Mutating a minibinder against a bacterial nucleotidyl transferase domain

The target, from a bacterial polymerase nucleotidyl transferase domain-containing protein: MSVSQIKTKIKKQELFLKSEFRVKKIGVFGSYSRNEQKKRSDIDILVEFSEEPGLFKFLALEEFLSQILNAKVDLVMKSALKPHIGKMILKEVNYI

The starting 90-residue minibinder: MSEEEFERLLEEFASLIFSGNYSEAKEVLEEIIERLAERFDFSEEKFELFRKLFRRARRFLEEAEEGVNEREKEEFVREIRELIEEILRQ

The site centered on a target helix bearing hydrophobic Leu55, Phe56, Phe58 and Leu59, followed by acidic Glu62 and Glu63, with Asp74 on a nearby strand. The binder met it mainly with its second and third helices. Ile33, Phe47, Phe50 and Phe54 covered the hydrophobic patch, while Arg51, Arg55 and Arg58 paired with the acids.

All structures and binding outcomes here are computational predictions, and none has been measured. Each step was compared with the parent, meaning the best design up to that point. Residues below belong to the binder unless marked as the target's.

Step 1 introduced S19A/N21R/L53I and scored below the parent. None of these positions, in the first helix, the following loop and the third helix, touched the target consistently before or after, so the contacts did not explain the drop.

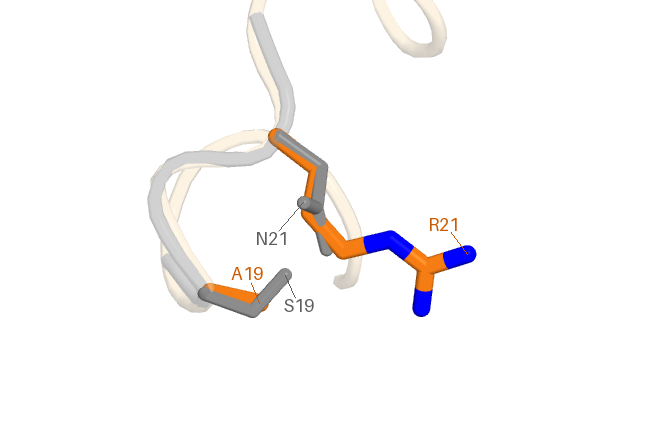
S19A and N21R, with the old binder laid onto the new pose and no target residue near enough to draw; close-ups show old side chains gray, new ones orange and target residues blue. Dashes in these pictures mark polar contacts in a single prediction; the text counts only contacts that most of the models share.

With E34P/F50V/R51M in step 2, predicted affinity was far lower, and the binder could not be placed reliably. Glu34 had hydrogen-bonded to the target backbone at Leu55 and Phe56, Phe50 had rested against target Leu55, and Arg51 had formed salt bridges with target Glu62 and Asp74. Proline tends to disrupt helices, valine is short and methionine is uncharged, so any of them could have contributed.

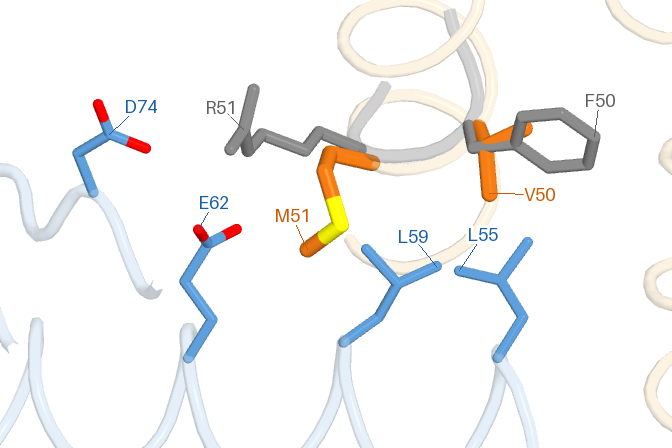
R51M and F50V laid onto the parent's pose, with target Leu55, Leu59, Glu62 and Asp74.

Step 3, F47N/F54I/R58Y, was predicted to be strongly deleterious and left the binding geometry uncertain. In the third helix, Phe47 had covered target Leu55, Phe58 and Leu59, and Phe54 had covered target Phe56, Leu59, Ala60 and Glu63. Both rings were removed, along with the charge that paired Arg58 with target Glu63.

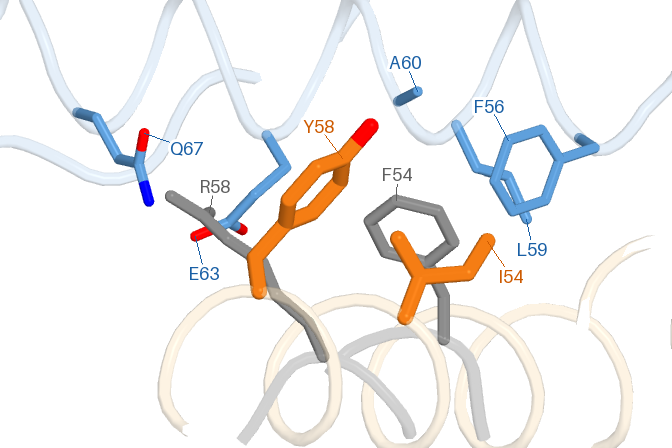
F54I and R58Y near target Phe56, Leu59, Ala60, Glu63 and Gln67.

In step 4, K26E/E30S/I33W scored far below the parent, with no dependable model of the complex. All three original residues lined the second helix against target Phe56, and Ile33 also met target Leu55. Tryptophan may have been too bulky there, and serine too short to reach.

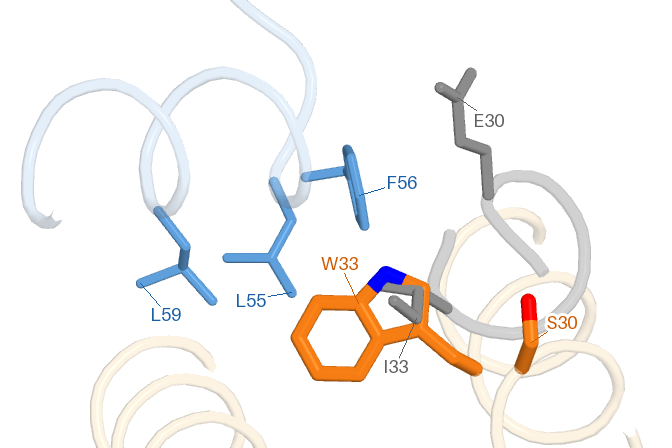
I33W and E30S near target Leu55, Phe56 and Leu59.

F50Y/F54H came in step 5 and was expected to hurt. The pose was again unresolved. Both mutations kept an aromatic ring but added polar atoms, which are costly to bury unpaired against side chains such as target Leu55 and Leu59.

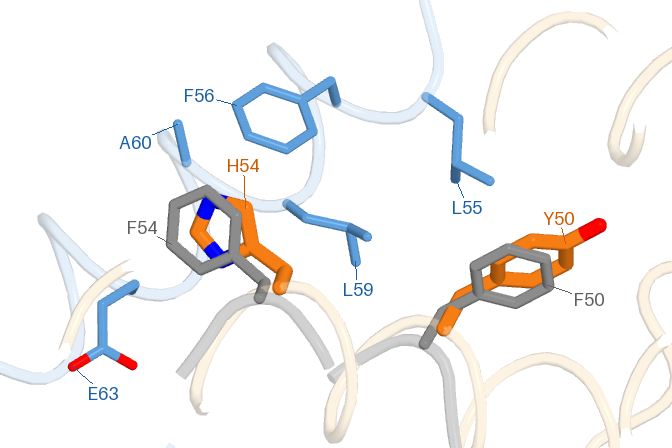
F54H and F50Y near target Leu55, Phe56, Leu59, Ala60 and Glu63.

Step 6 tried E30M/F50W, and the modelled interaction got much weaker, with no clear docking position. The old residues had touched target Phe56 and Leu55, respectively. Variants with valine, tyrosine and tryptophan at position 50 had now all lost ground, hinting at a space suited to phenylalanine, though each carried other mutations.

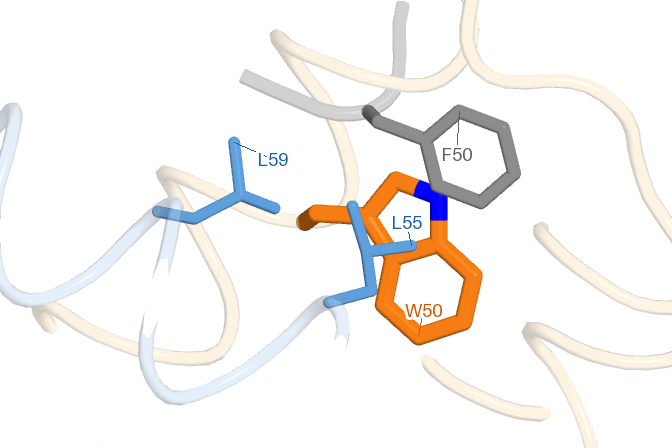
F50W beside target Leu55 and Leu59.

For F47Q/F54L, step 7, predicted affinity fell steeply and no trustworthy arrangement emerged. As in step 3, position 47 became a neutral amide and position 54 an aliphatic residue. Aromatic cover of target Leu59 and its neighbors was probably lost with little in return.

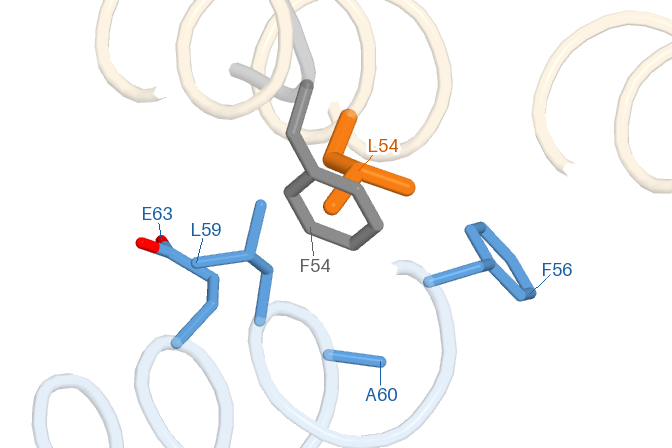
F54L near target Phe56, Leu59, Ala60 and Glu63.

Step 8 combined I33T/E34D/F47K, scored far above the parent and took its place. Lys47 traded the phenylalanine's hydrophobic contacts for salt bridges with target Glu62 and Asp74 and a hydrogen bond to the backbone of target Leu75. A long, positive side chain plausibly suited this acidic edge in a way the neutral amides had not. The smaller Thr33 kept only target Phe56, and Asp34 kept the hydrogen bond to the target Leu55 backbone.

Other contacts shifted too. Leu29 met target Phe56 as Lys26 withdrew, loop residue Asp41 paired with target Lys82, Phe54 left target Glu63, and Arg51 came near the like charge of target Lys72. The gain could not be assigned to any one mutation.

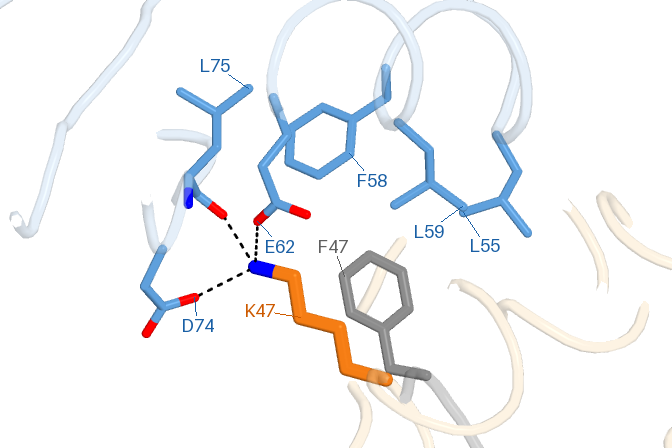
F47K among target Leu55, Phe58, Leu59, Glu62, Asp74 and Leu75.

In step 9, L53I/A57T was predicted to be beneficial, and this variant became the parent. Both third-helix positions lay against target Phe56 before and after, so the branched side chains may simply have fitted the ring more closely. L53I had also appeared in step 1, but with different companions and at a position then out of contact.

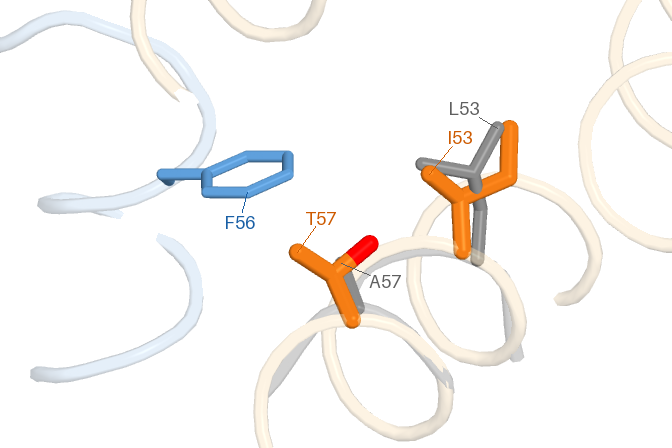
L53I and A57T beside target Phe56.

Step 10, D34E/F42L/R58K, made the modelled interaction far weaker. Glu34 kept the backbone hydrogen bond and added contact with target Gly54 and Leu55, while Lys58 still paired with target Glu63. However, Leu42 no longer reached target Leu55, Ala37 lost it too, and Phe40 came away from target Phe58 and Met77. Loosening around the loop between the second and third helices was a likely cause.

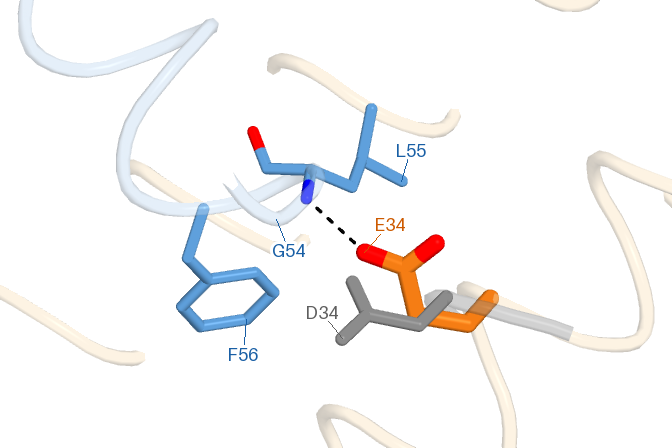
D34E near target Gly54, Leu55 and Phe56.

K47W/F54V, in step 11, was expected to hurt badly. Trp47 lay against target Leu55 and Leu59 but gave up the lysine's salt bridges and backbone hydrogen bond. Val54 retained the same neighbors with less bulk, and Phe40 again lost target Phe58 and Met77. New contacts from Asp34 and Arg51 evidently did not compensate.

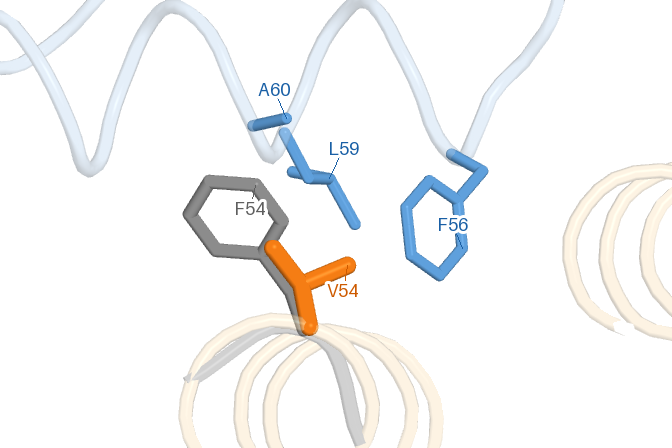
F54V with target Phe56, Leu59 and Ala60, the old binder laid onto the new pose.

Step 12 brought K26V/F40E/F50I and scored far below the parent, without a credible bound structure. Lys26 had only grazed target Phe56. The likelier problems were a negative charge where Phe40 had nestled among target Leu55, Phe58 and Met77, and the loss of the Phe50 ring from target Leu55.

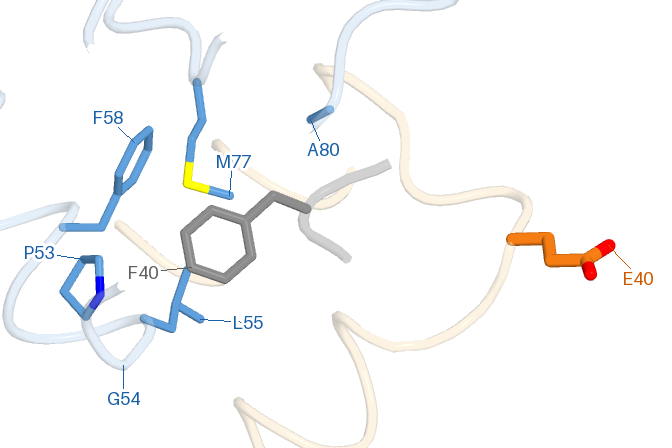
F40E laid onto the parent's pose, with target Pro53, Gly54, Leu55, Phe58, Met77 and Ala80.

With E30L/R39K/R51P in step 13, predicted affinity was much lower and the placement doubtful. Glu30 had touched target Phe56, and Arg39 had only brushed target Ala80. Proline removed the charge that paired Arg51 with target Glu62 and Asp74, and may also have bent the third helix.

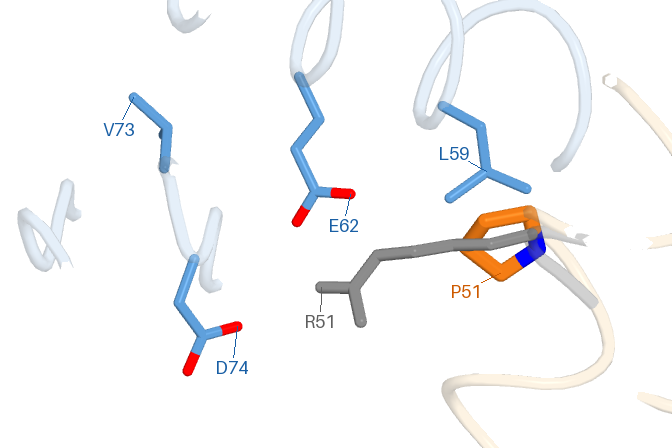
R51P laid onto the parent's pose, with target Leu59, Glu62, Val73 and Asp74.

Step 14 made F54M/T57P, which was predicted to be highly deleterious and yielded no reliable complex. Both old residues had contacted target Phe56. Flexible methionine may have replaced the flat ring poorly, and proline, unable to donate a backbone hydrogen bond, may have distorted the helix.

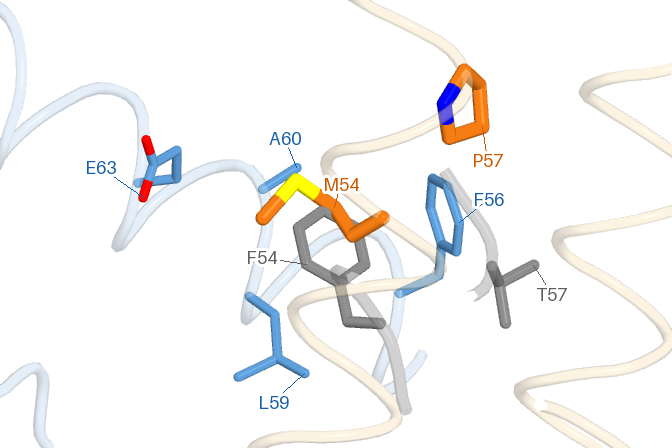
F54M and T57P near target Phe56, Leu59, Ala60 and Glu63.

In step 15, F40Y/K47R scored below the parent. Although both mutations were conservative, Tyr40 made no lasting contact with the hydrophobic patch that Phe40 had occupied. Arg47 held target Glu62 and the target Leu75 backbone but missed target Asp74. A new salt bridge between Glu44 and target Lys72 apparently fell short of these losses.

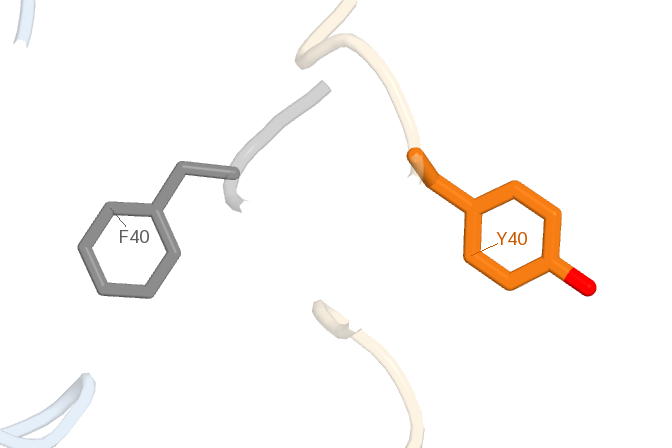
F40Y, with the old binder laid onto the new pose and no target residue near enough to draw.

The mutations of step 16 were D41H/F42W/F54V, and the modelled interaction weakened sharply. His41 lost the salt bridge to target Lys82, while Trp42 and Val54 kept their partners. Phe40 left target Phe58 and Met77, and Lys47 left target Glu62, despite new contacts from Glu30 and Asp34. As in steps 10 and 11, the second helix gained contacts while the loop lost them, suggesting a less favorable seating.

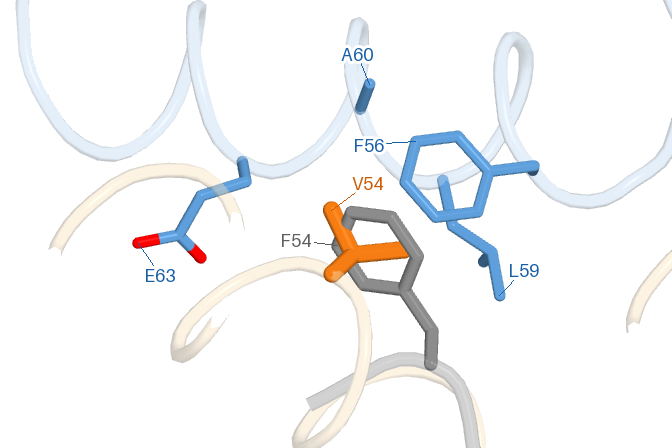
F54V near target Phe56, Leu59, Ala60 and Glu63.

Step 17, R39E/K46L, was predicted to be neutral, and the parent was kept. Loop position 39 skimmed target Ala80 with either charge, and position 46 in the third helix stayed off the interface. Such peripheral positions appeared tolerant.

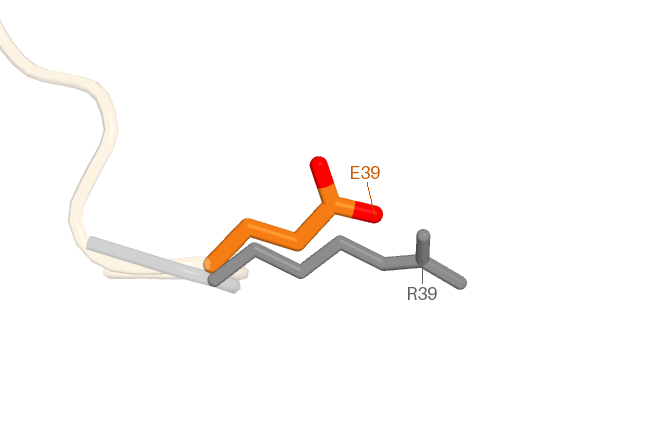
R39E, with no target residue near enough to draw.

For T33W/R39I/F40L in step 18, predicted affinity was far lower and the pose could not be established. Tryptophan may have crowded target Phe56, as suspected in step 4, and leucine may not have spanned target Leu55, Phe58 and Met77 as Phe40 had. Position 39 seemed the least likely cause, given step 17.

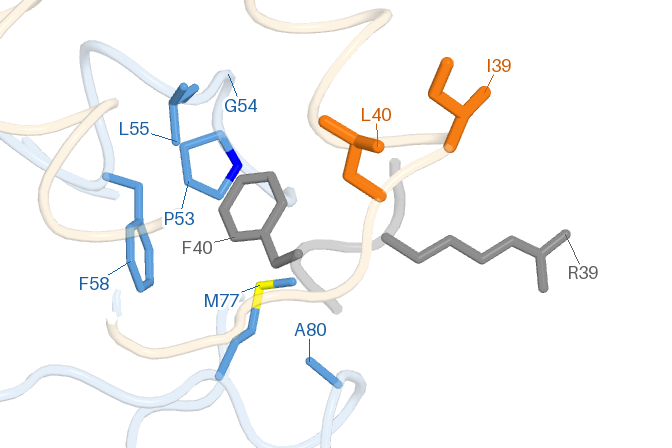
F40L and R39I laid onto the parent's pose, with target Pro53, Gly54, Leu55, Phe58, Met77 and Ala80.

The best design came from step 9 and carried I33T/E34D/F47K/L53I/A57T. It scored far above the start, and its interface was predicted with confidence.

Its sequence: MSEEEFERLLEEFASLIFSGNYSEAKEVLEEITDRLAERFDFSEEKKELFRKIFRRTRRFLEEAEEGVNEREKEEFVREIRELIEEILRQ

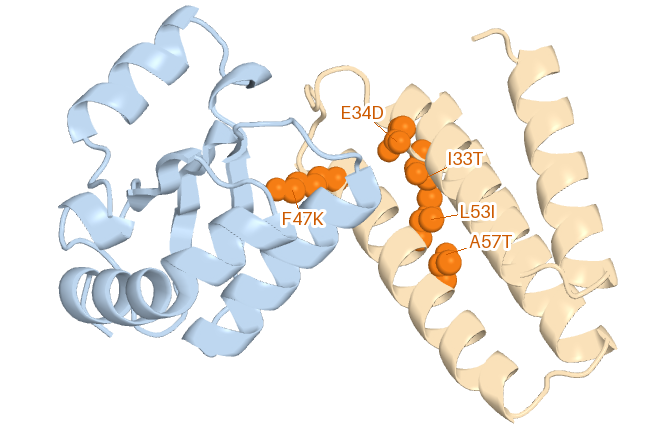
The whole final complex, with the target pale blue, the binder pale orange and side chains that differ from the start as orange spheres.

The predictions favored a close hydrophobic fit around target Leu55 and Phe56. Ala37, Phe40, Phe42 and Phe50 enclosed the leucine, with Phe40 extending to target Phe58 and Met77. Leu29, Glu30, Thr33, Ile53, Phe54 and Thr57 surrounded target Phe56, where modest, branched side chains at 33, 53 and 57 did well. Around this core, they favored complementary polar groups: Lys47 and Arg51 for target Glu62 and Asp74, Arg58 for target Glu63, Asp41 for target Lys82, and Asp34 for the backbone of target Leu55.

The predictions disfavored replacing phenylalanine at 40, 42, 50 or 54, even conservatively, as well as tryptophan at 33, uncharged replacements at 47 or 51, and proline in the contacting helices. Because mutations were always made together, these preferences remain inferences from groups of changes.